# Side-chain edits in a minibinder against UPF0102 protein HRbin30_01740

The target was the bacterial UPF0102 protein HRbin30_01740, or possibly one domain of it. The site combined an exposed strand near its C-terminus with neighbouring helices that carried both hydrophobic and charged side chains.

Target sequence: MRRKATSAATGAVGEAIACRFLESRGYRVIDRNVFCRAGELDLVAWQGDTLVFVEVKTRTSEGLRATVESVHPGKQRRLLRAAEAYLARAGLCPRETRFDVVIVTGVGEETSCTLIIGAFEDRH

Starting design, a 65-residue minibinder: MKKPEYYVIVVEEHIKDKKFPKLKIIEVKRILAYSDEKLIKILKKALKRNRETGNPIKVEVKLKQ

Folding the sequences together gives this model.
């Protein structure tokens, strides 16, 4: 019998933690793991009248700076295109959009969620 | 199964990082503490962190029910 862990399974746990964390911070999560031809969105949430697209990253013990820097411009462009596709498909016209990052570390006795608000700009 | 004595939430707001000054960063730790000694260590660490960084830190402690 062979044991094999996949990044998708690890990511799903991290996304569940991030979802609960965001809700405790006053976000209302409305969608998860959205796939479209333009790209993938991890979480979609309202914070007031702002529709927020949230990228979830799970890290073991890397420093906050290294994790923050890992959202590269190519990923940002894919997220922007996916967000546009999402809005069109959902028929949503929020007053503002924003892109946040949640970094999830640890499990069990101590968990840490780091929220980076407005991690990159929506170019309108 | 032993329940924690304290449910601790530590919120740290990272003020203007010299490398990433435009980012708004909030770090929230949720810690289960099974003793008074662990709680005291959490509080001491938060105080040391605040003194070292100047970051505002809030600690919320809920007792077991």

In the starting design, the binder's second strand paired with the target strand, with backbone hydrogen bonds running from target E109 to I117. The preceding binder loop lay against the target helix bearing R65 and E69. All structures and effects described here were computed, and none was measured.

(1) The first candidate carried F20E/L23I/I26V. In the binder loop, F20 had packed against target R65 and E69, and L23 against target I116. On the strand, I26 had touched target R25 and formed a backbone hydrogen bond with target L115. The candidate ranked far lower than the starting design, and no reliable binding arrangement emerged. An acid placed near target E69 may have been repelled, but the effects of the three edits could not be separated.

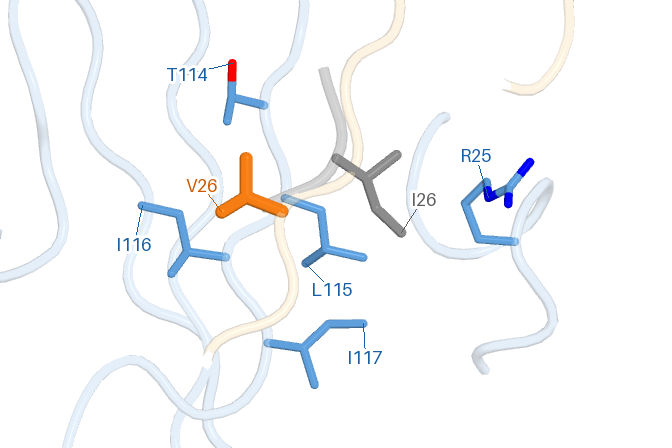
The I26V edit near target R25, L115 and I117, with the old side chain in gray, the new one in orange and target residues in blue. Throughout, dashed lines are the polar contacts of just the one model drawn; the text follows the consensus of the predictions, so the two can differ.

(2) I25Y changed a strand residue that had rested on target L64 and I116. The edit was predicted to be strongly deleterious, and the binder could not be placed with confidence. The long, rigid ring of tyrosine probably did not fit the hydrophobic space that isoleucine had occupied.

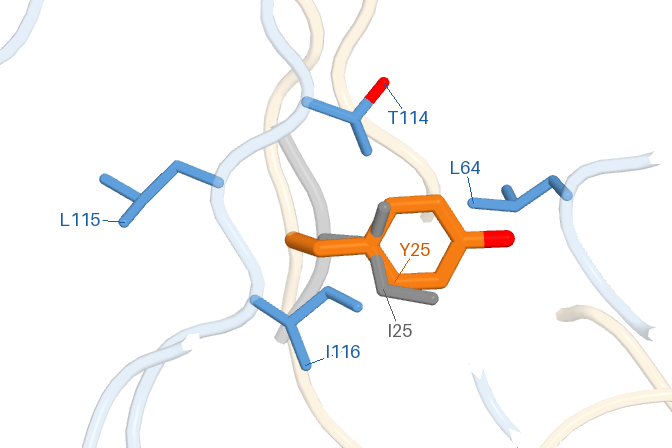
I25Y in superimposed designs, with target L64, T114, L115 and I116.

(3) L23Q/V28A/L32M altered the loop contact with target I116 and two strand residues. Binder V28 had packed on target F21 and paired with the backbone of target C113, while L32 had both packed and paired with target E109. The result was a large predicted loss. The edited residues kept these partners, and Q23 added a hydrogen bond to the backbone of target A119, but the binder shifted and its F20 left target R65. Reduced hydrophobic surface at positions 23 and 28 may have contributed.

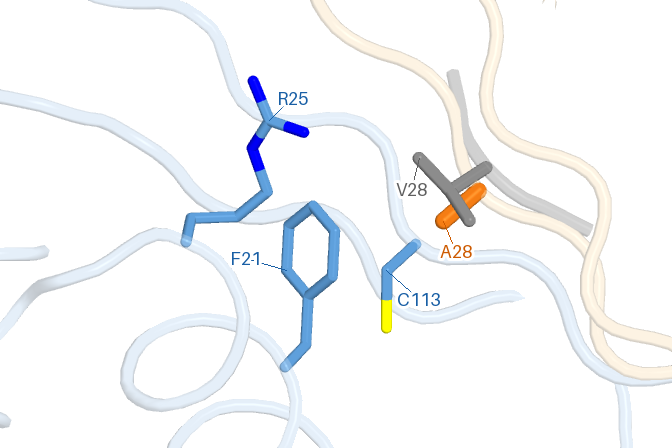
V28A beside target F21, R25 and C113.

(4) F20Y added a hydroxyl to the loop ring that had lain against target R65 and E69. This edit was predicted to be neutral and was not kept. Y20 packed on target V68 and E69 and hydrogen-bonded to E69, but no longer touched R65. The new contacts apparently did little more than offset the lost one.

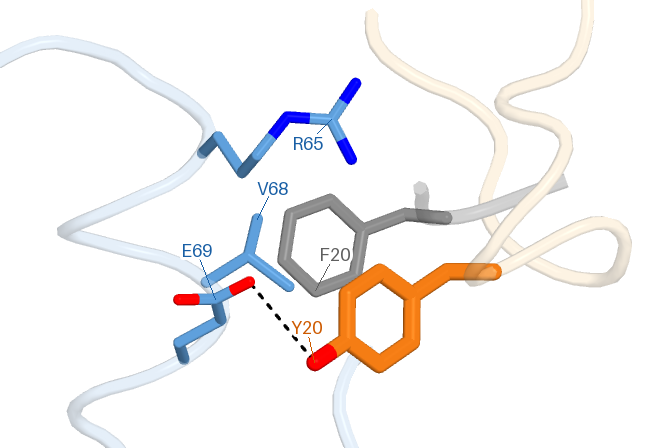
F20Y with target R65, V68 and E69.

(5) F20W/E27N/R30Q enlarged the same ring and changed two strand residues. Binder E27 had hydrogen-bonded to target S112, and R30 had paired with the backbone of target T111. The candidate was predicted to bind worse than the starting design. W20 packed on target R65 and V68 but left E69, N27 hydrogen-bonded to target S112 and T114, and Q30 kept the backbone pairing. These contacts offered no clear explanation for the loss.

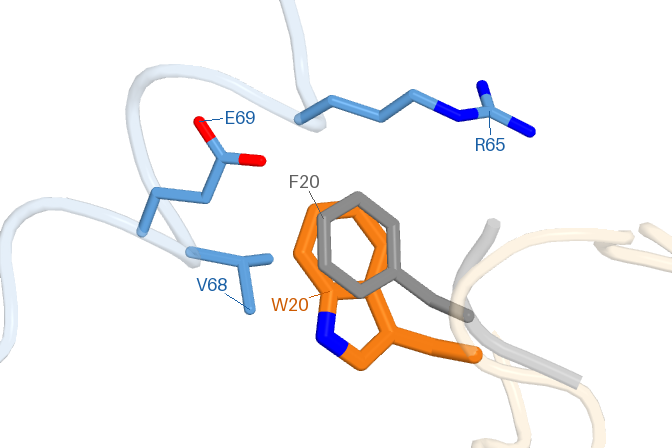
F20W with target R65, V68 and E69.

(6) D17Y replaced the loop aspartate that had formed a salt bridge with target R65. It was predicted to impair binding severely. Y17 found no stable partner, the binder shifted, and its F20 lost contact with target R65. In this setting, the edit seems to have given up a charge pair without gaining any packing in return.

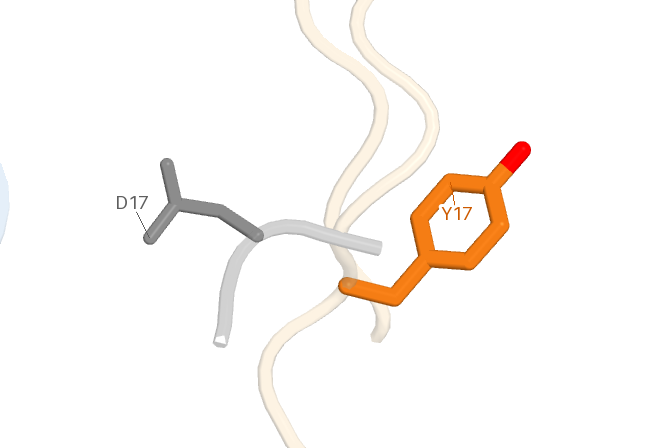
D17Y in superimposed designs, with no target residue near enough to be drawn.

(7) I26Q/E27I/K29S changed the middle of the binder strand. I26 had contacted target R25 and the backbone of L115, E27 had hydrogen-bonded to target S112, and K29 had packed on that serine. This candidate ranked far below the starting design and gave no dependable model of the complex. Swapping the polar and hydrophobic character of adjacent positions may have mismatched both faces of the strand, although no edit was isolated.

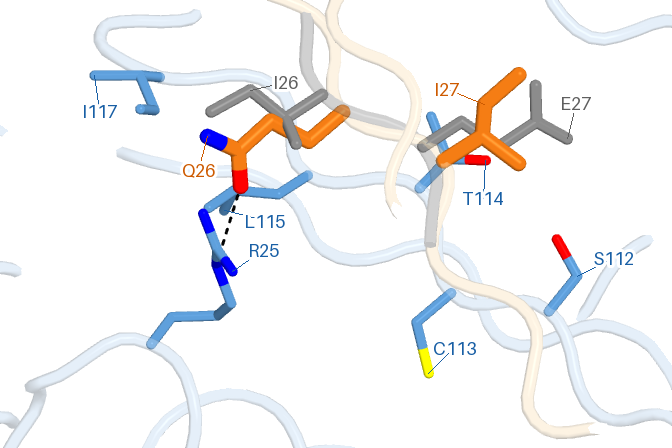
I26Q/E27I along target S112 to L115, with R25 and I117.

(8) I25L substituted an isomer for the isoleucine that had packed on target L64 and I116. A predicted loss followed. L25 still touched target I116 but met T114 in place of L64. Because size and hydrophobicity were essentially unchanged, shape was the likely cause: isoleucine branches closer to the backbone, which also suits a strand.

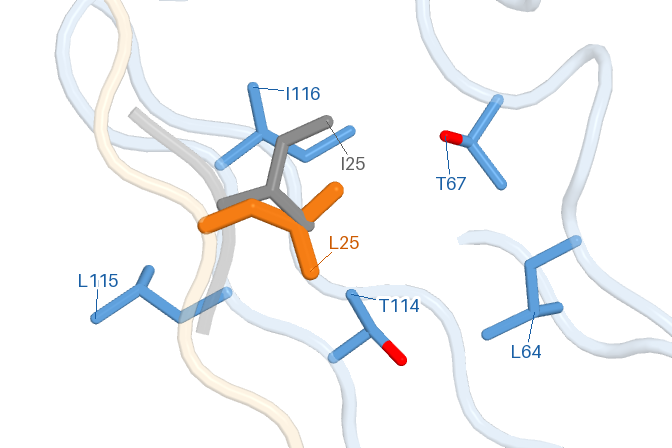
I25L among target L64, T67, T114 and I116.

(9) D17E/L23I/I25T lengthened the acid paired with target R65 and changed both binder residues that had packed on target I116, of which I25 had also touched L64. The combination was predicted to bind much worse. The binder docked differently, with E17 forming a salt bridge to target R25, I23 on target T111 and T25 on target F21. A smaller, more polar residue at position 25 may have weakened the original seating.

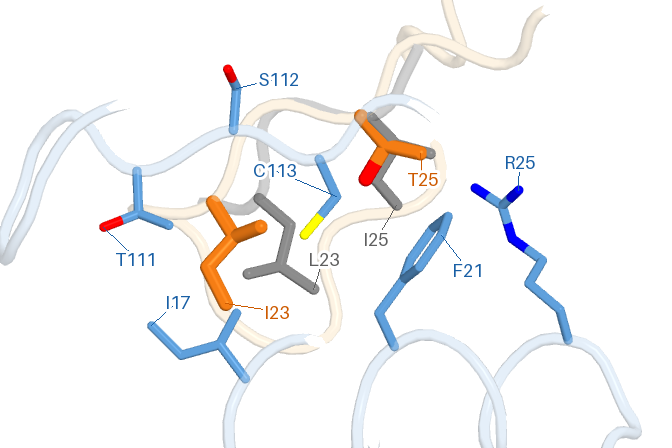
L23I/I25T in superimposed designs, with target F21, R25, T111 and C113.

(10) K24R/V28A/Y34H spanned the binder strand and the loop after it. K24 had packed and paired with target I117, V28 had contacted target F21 and C113, and Y34 had rested on target E109. The edits were predicted to be highly deleterious. In a different docking arrangement, R24 paired with target C113 and L115, A28 paired with target I117 and touched V68, and H34 had no lasting contact. Backbone hydrogen bonds can form in several alignments, so the original side chains probably helped select among them.

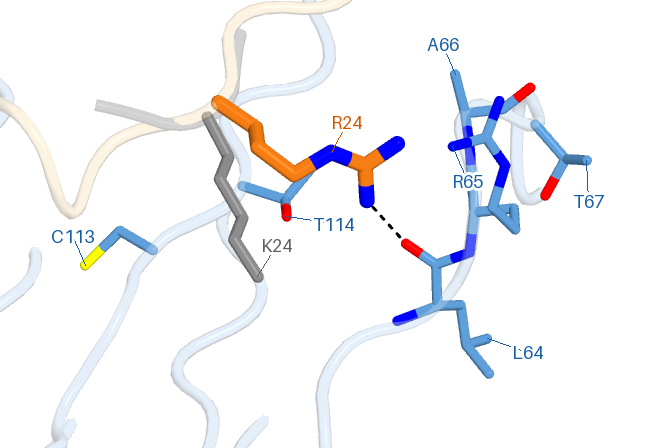
K24R in superimposed designs, with target L64, R65, C113 and T114.

(11) I25V/I26L/K29M altered the strand residues that had packed, respectively, on target L64 and I116, on R25, and on S112. The candidate ranked much lower, leaving the starting design as the best design so far. The binder again sat differently: V25 faced target R25, L115 and I117, L26 packed on target T67 and T114, and M29 had no persistent partner. Positions 25 and 26 had roughly exchanged sides, suggesting that even conservative edits could disturb the strand alignment.

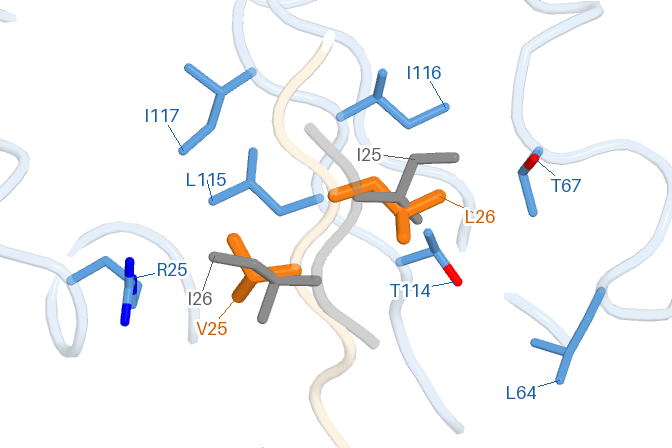
I25V/I26L with target R25, L64, T67 and T114 to I117.

(12) I26V, made alone, shortened the strand side chain that had touched target R25. It produced a large predicted gain, and this candidate became the best design so far. V26 kept the backbone bond to target L115 but no longer packed on R25, which now formed a salt bridge with E12 on the binder's first strand. Binder F20 also moved from target R65 to lie against V68 and R123. Valine probably made room for the charge pair while retaining a branched shape suited to a strand. The same edit had been present in candidate 1, so the loss there likely arose from F20E, L23I or their combination with it.

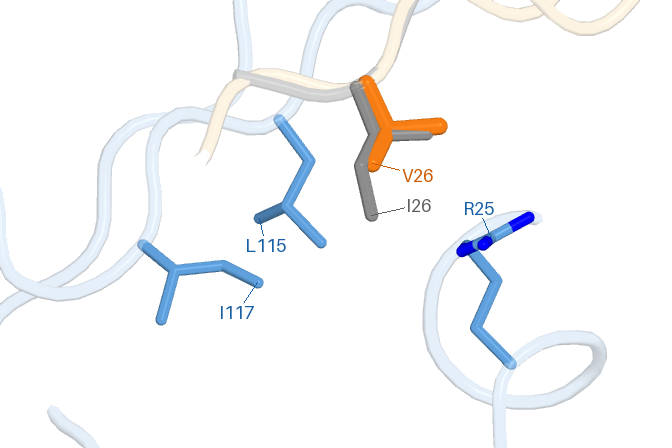
I26V beside target R25, L115 and I117.

(13) E12D/D17N/V26P was made on the I26V design. Binder E12 and D17 had formed salt bridges with target R25 and R65, and V26 had paired with target L115. The set was predicted to impair binding heavily, and no trustworthy complex was obtained. Proline lacks the backbone NH used in strand pairing and was a plausible cause, but shortening one acid and neutralizing the other could also have mattered.

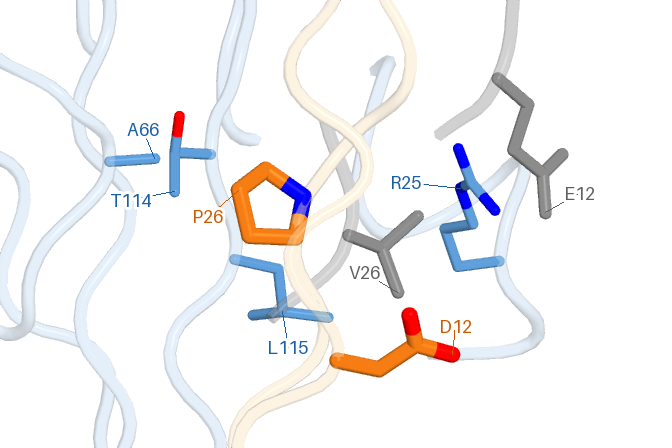
E12D/V26P with target R25, A66, T114 and L115.

(14) D17L/F20V/Y34L placed aliphatic residues at three loop positions. D17 had paired with target R65, F20 had packed on target V68 and R123, and Y34 on target E109. The candidate ranked far below the best design so far, and its placement on the target was uncertain. The new side chains may have replaced neither the charge pair nor the broad surfaces of the two rings.

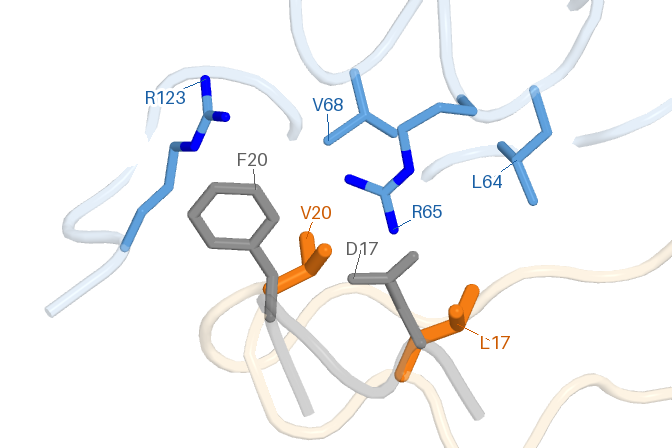
D17L/F20V in superimposed designs, with target L64, R65, V68 and R123.

(15) I25G removed the strand side chain that, in the I26V design, had packed on target I116. The predicted loss was large, and the binder had no well-defined position. Glycine offers no side chain for packing and makes a strand more flexible, and both effects probably counted.

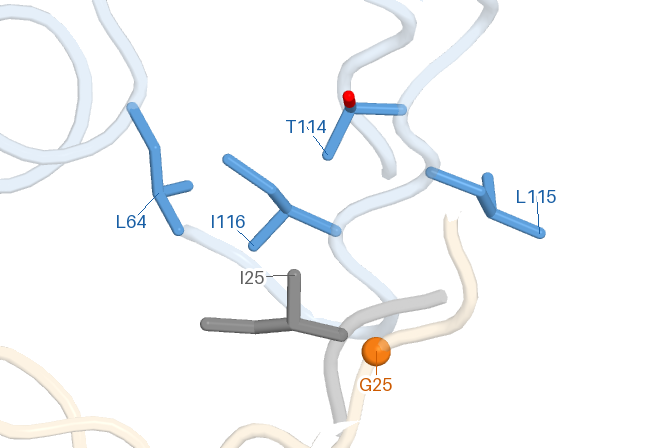
I25G in superimposed designs, with target L64, T114, L115 and I116.

(16) E12D/F20N/I31L changed the binder's salt bridge to target R25, its ring against target V68 and R123, and its strand contact with target E110. This candidate was predicted to bind far worse than the best design so far. L31 still packed on target E110, whereas D12 and N20 made no sustained contact. Aspartate was probably too short to reach R25, and asparagine too small and polar to replace the ring, though their shares of the loss were unknown.

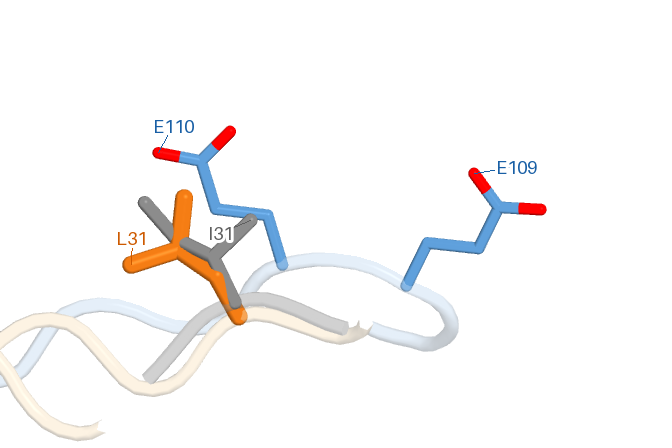
I31L beside target E109 and E110.

(17) D17Y/K22D/E27Q was also made on the I26V design. Binder D17 had formed the salt bridge with target R65, K22 in the loop had no regular partner, and E27 had only grazed target S112, C113 and T114. The combination was predicted to be beneficial and became the best design so far. Y17 packed on target L64, V68 and E69 and hydrogen-bonded to E69, Q27 hydrogen-bonded to target T114, and D22 made no stable contact. Binder K19 also gained packing on target E69. Since D17Y alone had been deleterious in the starting design, its fit here probably depended on I26V or the accompanying edits, and none of the three new edits could be credited individually.

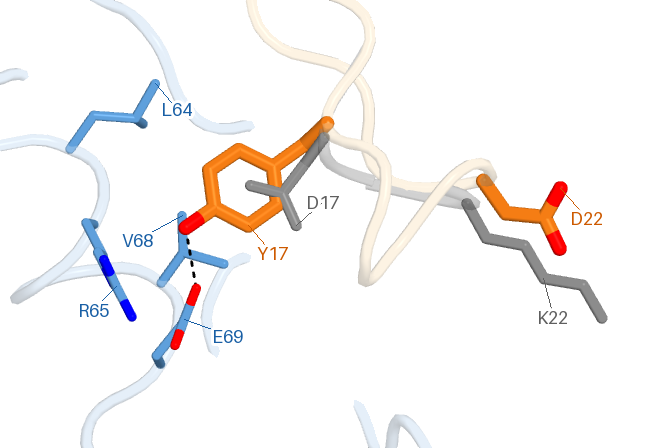
D17Y/K22D with target L64, R65, V68 and E69.

Candidate 17 was the best design overall. It carried D17Y/K22D/I26V/E27Q, ranked far higher than the starting design and had a confidently predicted interface.

Final design: MKKPEYYVIVVEEHIKYKKFPDLKIVQVKRILAYSDEKLIKILKKALKRNRETGNPIKVEVKLKQ

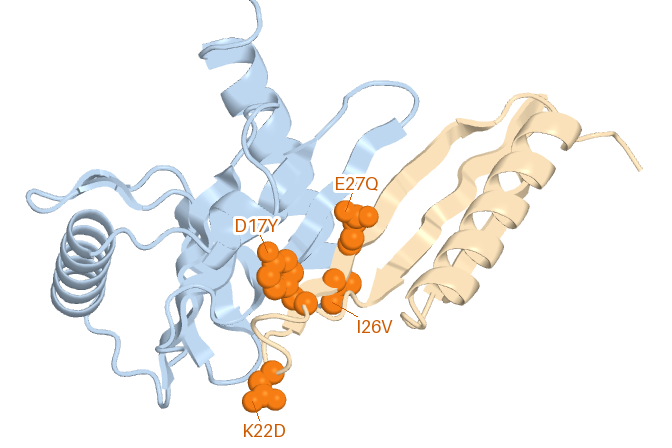
The final complex, with the target in pale blue, the binder in pale orange and side chains that differ from the start as orange spheres.

For this target, the predictions favored a binder strand whose positions 24, 26, 28, 30 and 32 paired with the backbone of target I117, L115, C113, T111 and E109. The clearest side-chain preferences were isoleucine at binder position 25, against target L64 and I116, and valine at 26, which appeared to let binder E12 reach target R25. The best design also kept V28 on target F21 and L23 on target V68, I116 and R123, with a polar Q27 bonded to target T114, although these positions were never tested alone.

In the loop, the predictions favored an aromatic residue at binder position 20, where phenylalanine and tyrosine ranked alike in the starting design, and the best design retained a salt bridge from K19 to target E69. Tyrosine at 17 was favored only in the setting where it lay across target L64, V68 and E69. The predictions argued against tyrosine, leucine or glycine at 25 and, less certainly because the edits were combined, against proline in the paired strand, a shorter acid at 12, alanine at 28 and non-aromatic residues at 20.